# Side-chain preferences of an antibody Fv against UPF0401 protein c4569

Target, UPF0401 protein c4569 of Escherichia coli O6:H1: MSDCHPVLLPEGPFSREQAVAVTTAYRNVLIEDDQGTHFRLVIRNAEGQLRWRCWNFEPDAGKQLNSYLASEGILRQ

Starting Fv: VH: EVQLVQSGAEVKKPGSSVKVSCKASGGTFNNYPISWVRQAPGQGLEWMGVILMYNGDANYAQKFQGRVTITADESTSTAYMELSSLRSEDTAVYYCARLEAGRGYRLSWGQGTLVTVSS VL: NFMLTQPHSVSESPGKTVTISCTRSSGGIGGKYVQWYQQRPGSAPTTVIYEDDERPSGVPDRFSGSIDSSSNSASLTISGLKTEDEADYYCQSYDSSSKVVVFGGGTKLTVL

In silico complex, binder last:
Amino acid sequence: MSDCHPVLLPEGPFSREQAVAVTTAYRNVLIEDDQGTHFRLVIRNAEGQLRWRCWNFEPDAGKQLNSYLASEGILRQ
Amino acid sequence: EVQLVQSGAEVKKPGSSVKVSCKASGGTFNNYPISWVRQAPGQGLEWMGVILMYNGDANYAQKFQGRVTITADESTSTAYMELSSLRSEDTAVYYCARLEAGRGYRLSWGQGTLVTVSS
Amino acid sequence: NFMLTQPHSVSESPGKTVTISCTRSSGGIGGKYVQWYQQRPGSAPTTVIYEDDERPSGVPDRFSGSIDSSSNSASLTISGLKTEDEADYYCQSYDSSSKVVVFGGGTKLTVL
């Protein structure tokens, strides 16, 4: 038995592996706009409304993600 | 604002290769994706592939897989598209386009490079 | 894979409004994925709408984008048509499953 735990990324750009870890931990975080080399992470609220998204290559992508996870992230379970 | 300047027009024989360059300058510079899109005379836009300048990863449309190679030189801010085994139907204007800074999907386009393939 | 289908041509008089459709054959079209490009003869394309309905700075507000989920289509609407709007217009989206970019076939707009 294992529980999902909060996942924080480095403050800069993030990899697909790091993004998958986030989508695994939070049920409201998705990978979208995936073009192979780059993609967006997307956070939606419980009503399905878009709360945030960012390209994985943006200089502050991880910093923004961590902030929104704290306020908007819904851990699985 | 990023400015994209492409190499000049080329005339090629069938069976040869062409390599088009796309140099990015100005604006907030760096790690953003550069796409290659071509347009045959009188035809629409056709996506060929993309490179992420940050790490050199490239992805290609299935139609061009095996014939196209997209590369980048981060130190000179230049992307390259090489198309091999040229045929007459490869005659087209080849555009590079770069995703602009920010979270949107807005592209800046190069001026285009005419490649003519004729015997 | 999916296709984006546009009418081959549309025409309308100066001062009027035209709507150019872009229908996606499979998968949902919405979600801020659609871009629109204008290409004047002899020129490179330029972005007039991105992410369904966002307008870049410098693009007149008479250009607007919208999504109709029921018909699985996007629309570019140009009001107050000017002769300078005569161009080819392309919609574009992405295919998440094959991780490629897809362009519509293009629409020639004639301003009569």
């Amino acid at each position: 038995m294992s529980d999902c735990h909060p996942v924080l990324l480095p403050e800069g750009p993030f990899s697909r592996e790091q993004a998958v870890a986030v989508t695994t931990a939070y049920r409201n975080v998705l990978i979208e706009d995936d073009q192979g080399t780059h993609f967006r992470l997307v956070i939606r609220n419980a009503e399905g409304q878009l709360r945030w998204r960012c390209w994985n290559f943006e200089p502050d992508a991880g910093k923004q993600l961590n902030s929104y996870l704290a306020s908007e992230g819904i851990l699985r379970q | 604002e990023v400015q994209l300047v492409q190499s000049g027009a080329e005339v090629k024989k069938p069976g040869s290769s062409v390599k088009v360059s796309c140099k990015a300058s100005g604006g907030t510079f760096n790690n953003y994706p550069i796409s290659w899109v071509r347009q045959a005379p009188g035809q629409g836009l056709e996506w060929m592939g993309v490179i992420l300048m940050y790490n050199g990863d490239a992805n290609y449309a299935q139609k061009f897989q095996g014939r196209v190679t997209i590369t980048a030189d981060e130190s000179t801010s230049t992307a390259y598209m090489e198309l091999s085994s040229l045929r007459s139907e490869d005659t087209a204007v080849y555009y590079c386009a770069r995703l602009e800074a920010g979270r949107g999907y807005r592209l800046s386009w190069g001026q285009g490079t005419l490649v003519t393939v004729s015997s | 894979n999916f296709m984006l289908t546009q009418p081959h041509s549309v025409s309308e008089s100066p001062g009027k409004t035209v709507t150019i459709s872009c229908t996606r054959s499979s998968g949902g079209i919405g979600g801020k994925y659609v871009q629109w490009y204008q290409q004047r003869p002899g020129s490179a394309p330029t972005t007039v709408i991105y992410e369904d309905d966002e307008r870049p700075s410098g693009v007149p507000d008479r250009f607007s984008g919208s999504i109709d989920s029921s018909s699985n289509s996007a629309s570019l609407t140009i009001s107050g048509l000017k002769t300078e709007d005569e161009a080819d217009y392309y919609c574009q989206s992405y295919d998440s499953s094959s991780k490629v970019v897809v362009f519509g076939g293009g629409t020639k707009l004639t301003v009569l």

The site comprises the target's D33–H38 loop, strand residues E32, R40, R53 and W55, loop residues F57 and E58, and helical R16. Initially, VH covers T37, H38, W55 and F57, while VL meets D33–G36, R40 and R53.

Every structure and effect described here is computed, and none is confirmed by experiment. Numbering runs sequentially along each chain; binder residues carry VH or VL, and unprefixed residues belong to the target. Each mutant is compared with the parent sequence, the best design up to that point.

## The acidic loop and its neighbours

VL K32S/Y94S replaces a lysine with no stable target contact and a tyrosine that grazes D33. When it comes to this pair, predicted binding gets better, and the mutant becomes the parent sequence. Neither serine adds a contact, but VL S96 gains a hydrogen bond to the D34 backbone and VL V101 meets Q35. Reduced bulk may let CDR-L3 settle against the loop, although neither mutation can be credited alone.

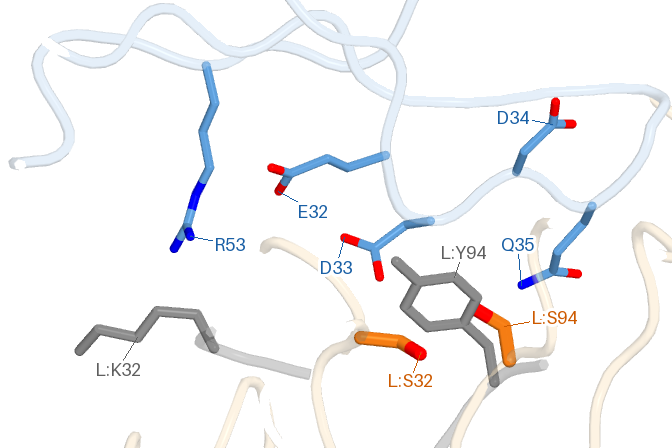
VL K32S/Y94S near D33, D34 and Q35, with old side chains gray, new ones orange and target residues blue. In every panel, a dashed line is a polar contact in that particular model; a bond that most other predictions lack is treated as absent in the text.

VH Y105W with VL S32Y/E51D alters a tyrosine that bonds to Q35 and rests on W55, an unengaged serine, and a glutamate paired with R40 and R53. In short, binding is likely unchanged. The tryptophan contacts D33, Q35 and W55 without the hydrogen bond, while the aspartate keeps both salt bridges, suggesting that either acid can serve there.

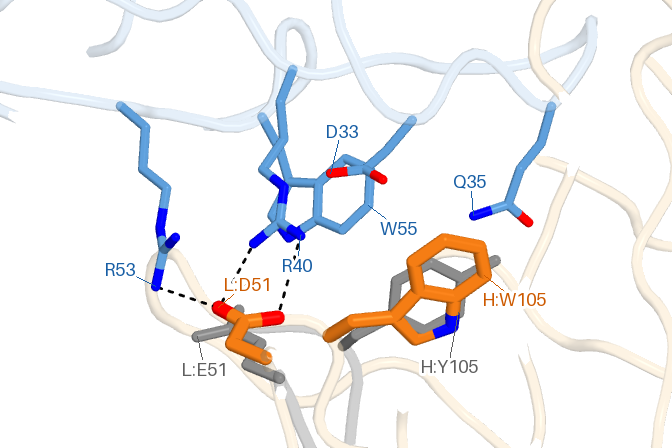
VH Y105W and VL E51D with D33, Q35, R40, R53 and W55.

VH Y32R removes a ring lying against F57. With this mutation, the Fv is expected to grip the target about as well as before. Arginine retains the F57 contact and pairs with E58, but the backbone hydrogen bond from VH G104 to W55 disappears, perhaps offsetting the gain.

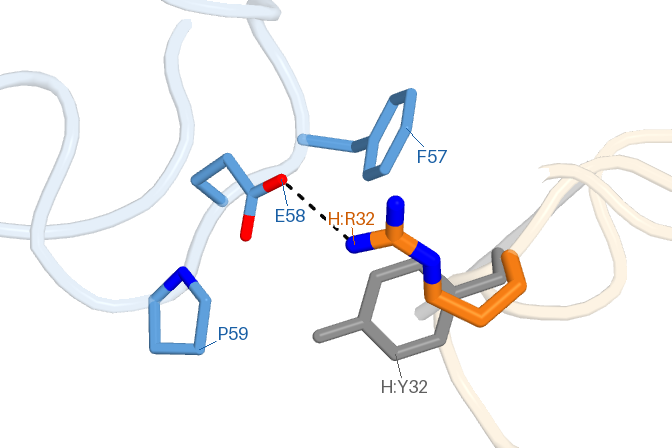
VH Y32R beside F57, E58 and P59.

VH N59Y replaces an asparagine hydrogen-bonded to the Q35 backbone. When it is introduced into the parent sequence, predicted binding declines. The tyrosine only brushes T37, and the pose shifts, with VH P33 and VH V50 losing H38. A compact amide probably fits this backbone better than a ring does.

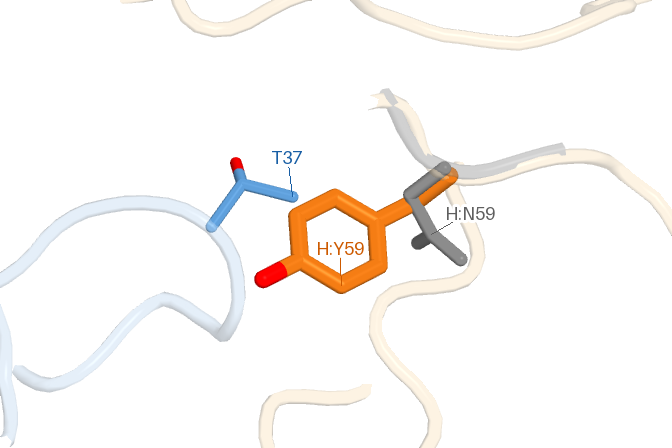
VH N59Y near T37, with the old binder superposed on the new pose.

## The arginine pair and the T37–H38 surface

VL Y33E/D95Y changes a tyrosine that lies against and hydrogen-bonds to R53, and an aspartate at the fringe of D34. For this pair, modelled binding gets worse. The new tyrosine remains peripheral, while the glutamate forms a salt bridge with R40 but approaches D33. Repulsion between the acids and loss of the R53 contact may outweigh the bridge.

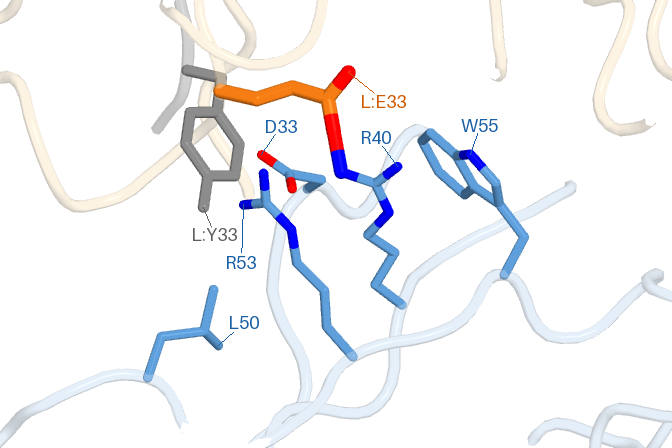
VL Y33E among D33, R40, R53 and W55.

VH V50R with VL E51W replaces a valine against T37 and H38 and the glutamate bridging R40 and R53. In brief, binding is likely far worse. No reliable pose emerges, so new contacts cannot be assigned. Crowding by the arginine and loss of the acid are both plausible causes.

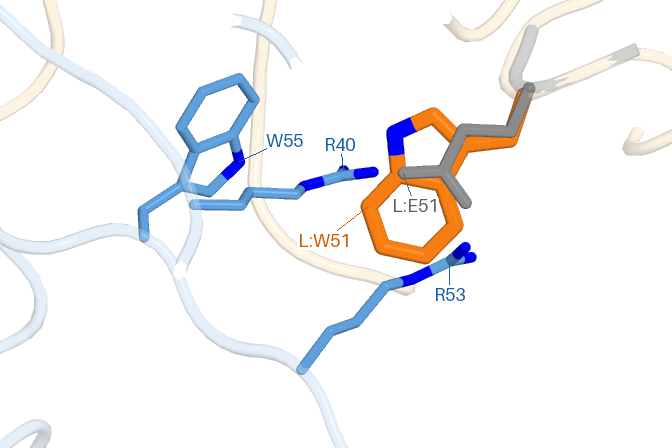
VL E51W near R40, R53 and W55, with the mutant superposed on the earlier pose.

VL Y33W enlarges the ring that contacts R53. With tryptophan here, the predicted grip is about the same. The residue hydrogen-bonds to D33 and spreads across D33, R40 and R53, while VH N31 loses its bond to the F57 backbone. Broader contact apparently brings no net benefit.

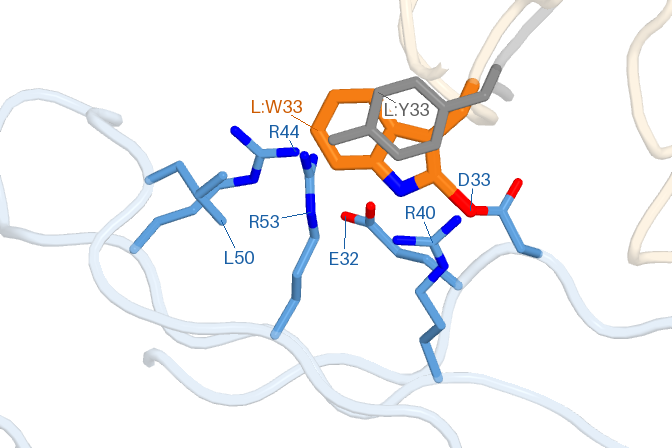
VL Y33W with D33, R40 and R53.

VH V50Y/G104V with VL V100H alters the valine against T37 and H38, the glycine whose backbone bonds to W55, and a valine skirting D34. When these enter the parent sequence, predicted binding declines sharply, and the Fv cannot be placed with confidence. Both mutants that enlarge VH V50 fare badly, suggesting limited room, but neither isolates that position.

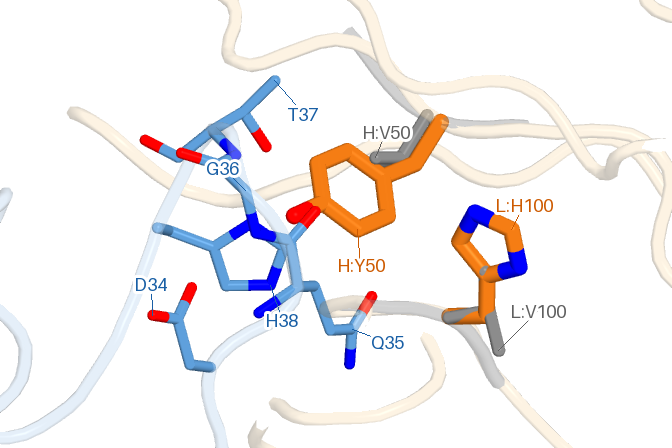
VH V50Y and VL V100H along D34–H38, with the mutant superposed on the earlier pose.

## The F57 patch

VH L52F replaces a leucine seated against T37 and F57. When it comes to this single mutation, computed binding gets far worse. No dependable pose remains to inspect, but the larger, rigid ring probably cannot fit the space that accommodates a branched aliphatic chain.

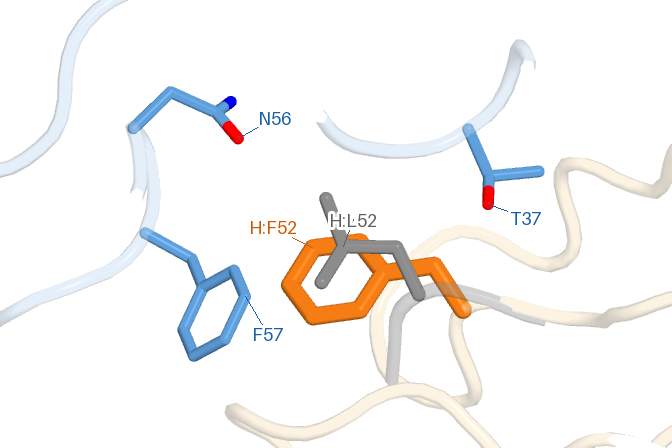
VH L52F beside T37, N56 and F57.

VH F29S/G102K/R103H changes residues of which only the glycine reaches the target, grazing E58. Put briefly, binding is likely better, and all three mutations are carried forward. The serine brushes P59, the lysine and histidine make no lasting contact, and VH A101 now meets F57, although contacts with H38, W55 and R53 are lost elsewhere. These exchanges do not clearly explain the gain.

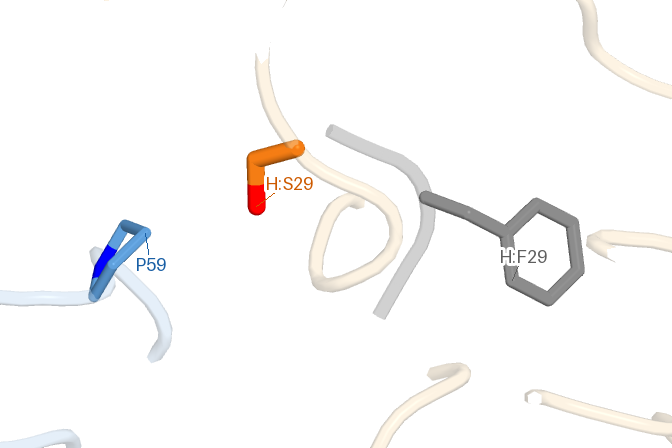
VH F29S near P59, with the old binder superposed on the new pose.

## Around D33, Q35 and R40

VL Y33S removes a ring that now lies against D33 and hydrogen-bonds to R53. With serine here, the Fv is predicted to grip better, and this becomes the parent sequence. The serine bonds to R40 and, through its backbone, to D33. VH Y32 gains a bond to E58, and VH V50 and VH G104 recover H38 and W55, respectively. A small polar residue may allow both chains to seat more favorably.

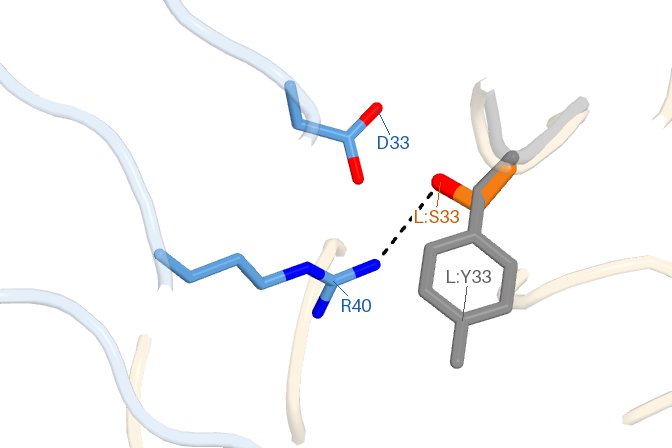
VL Y33S with D33 and R40, the old binder superposed on the new pose.

VL V101N puts an amide where valine rests against Q35. When it is introduced, modelled binding declines. The asparagine hydrogen-bonds to Q35, but the bonds from VL S33 to R40 and VH Y32 to E58 disappear. Nonpolar packing may support the surrounding arrangement better than the added hydrogen bond.

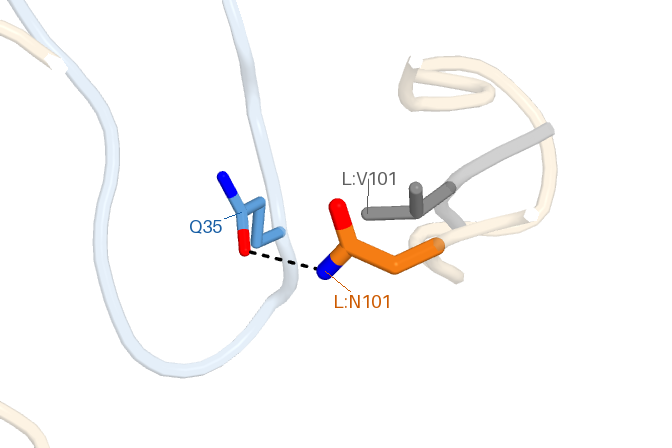
VL V101N beside Q35.

VH A58T with VL S32N/S33Y changes two residues that skim T37 and D33, respectively, and the serine bonded to D33 and R40. For this combination, predicted binding stays about where it was, and the parent sequence is retained. Threonine remains marginal, asparagine is unengaged, and tyrosine resumes its D33 and R53 contacts. Gains elsewhere at F57 and P13 may compensate for losing the serine.

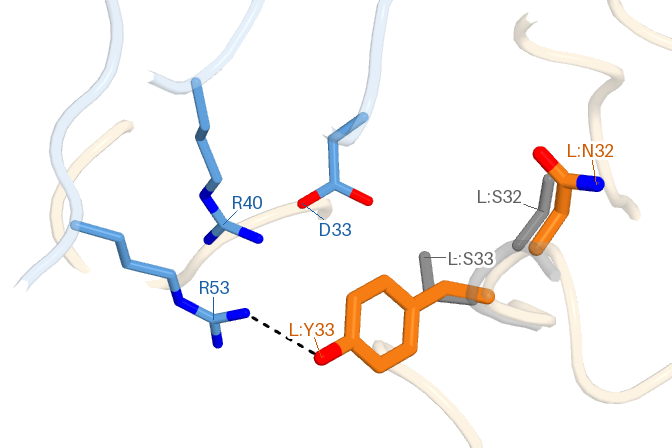
VL S32N/S33Y near D33, R40 and R53, with the old binder superposed on the new pose.

VH S29F with VL S33Y/S94Y restores starting residues in place of an unengaged serine, the serine bonded to D33 and R40, and a serine against D33. In short, binding is likely worse. The phenylalanine stays unengaged, VL Y33 meets D33 and R53, and VL Y94 bonds to the Q35 backbone as VH N59 loses its own bond there. The rings may displace more useful contacts, though their separate effects are unresolved.

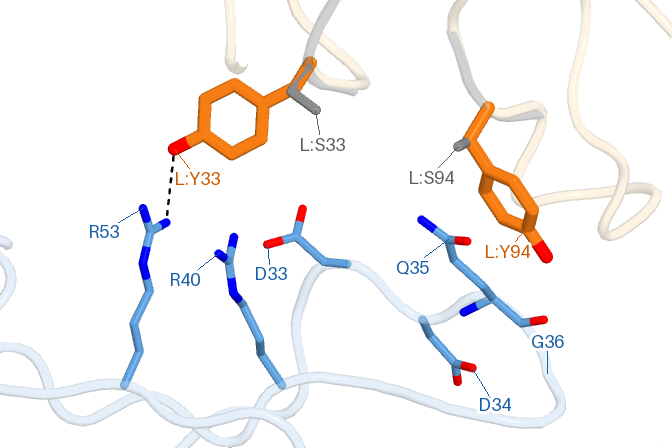
VL S33Y/S94Y near D33, Q35, R40 and R53, with the old binder superposed on the new pose.

VH N59F with VL S33A replaces the asparagine bonded to the Q35 backbone and the serine bonded to D33 and R40. With both mutations, the expected grip is far worse. Phenylalanine lies against G36, and alanine keeps only the backbone bond to D33. Losing polar contacts on both chains is a likely cause, consistent with VH N59Y.

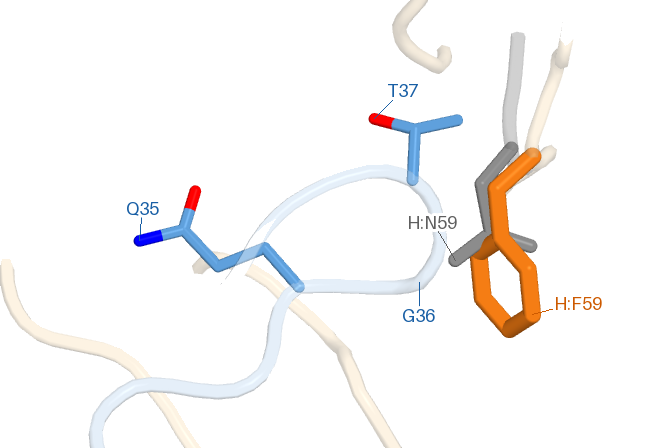
VH N59F beside Q35, G36 and T37.

VL G31N/S33K alters a glycine grazing E32 and the same bonded serine. When the pair enters the parent sequence, predicted binding declines steeply. The asparagine finds no stable partner, while the lysine loses the serine's bonds and approaches R53. Repulsion between positive charges probably contributes, although replacing the flexible glycine may also matter.

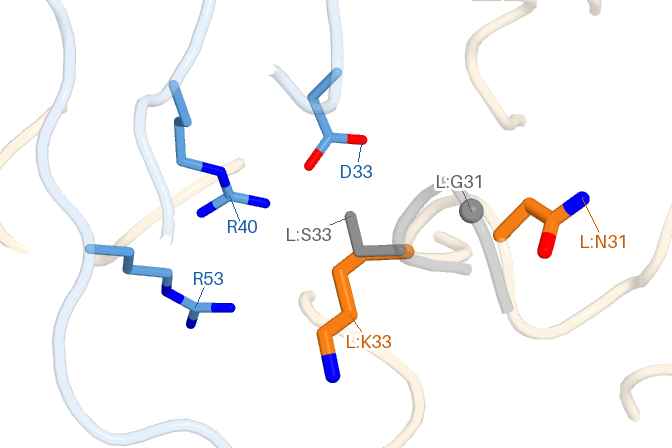
VL G31N/S33K with D33, R40 and R53.

## The interface as a whole

The best design carries VH F29S/G102K/R103H and VL K32S/Y33S/Y94S. It is predicted to bind far better than the starting Fv, with moderate confidence in the modelled interface.

Its sequence: VH: EVQLVQSGAEVKKPGSSVKVSCKASGGTSNNYPISWVRQAPGQGLEWMGVILMYNGDANYAQKFQGRVTITADESTSTAYMELSSLRSEDTAVYYCARLEAKHGYRLSWGQGTLVTVSS VL: NFMLTQPHSVSESPGKTVTISCTRSSGGIGGSSVQWYQQRPGSAPTTVIYEDDERPSGVPDRFSGSIDSSSNSASLTISGLKTEDEADYYCQSSDSSSKVVVFGGGTKLTVL

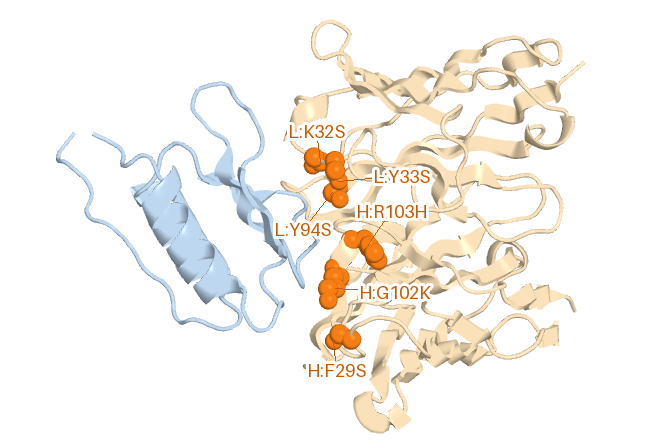
The final complex, with the target pale blue, the binder pale orange and side chains that differ from the start as orange spheres.

The predictions favor a closely fitted, largely nonpolar VH surface over T37, H38, W55 and F57. VH P33, VH V50, VH L52, VH L99 and VH A101 supply aliphatic packing, flanked by the rings of VH Y32 and VH Y105 and the backbone of VH G104. Along D33–Q35, they favor compact polar residues at VH N59, VL S33, VL S94 and VL S96, with nonpolar VL V101 against Q35. An acid at VL position 51 complements R40 and R53.

The clearest changes to avoid are phenylalanine at VH position 52, an aromatic ring at VH position 59 and asparagine at VL position 101. Combined mutants also argue, less directly, against bulk at VH position 50, loss of the acid at VL position 51, and either charge at VL position 33, which lies between acidic and basic target residues and is best served in these predictions by a small, neutral hydrogen-bonding side chain.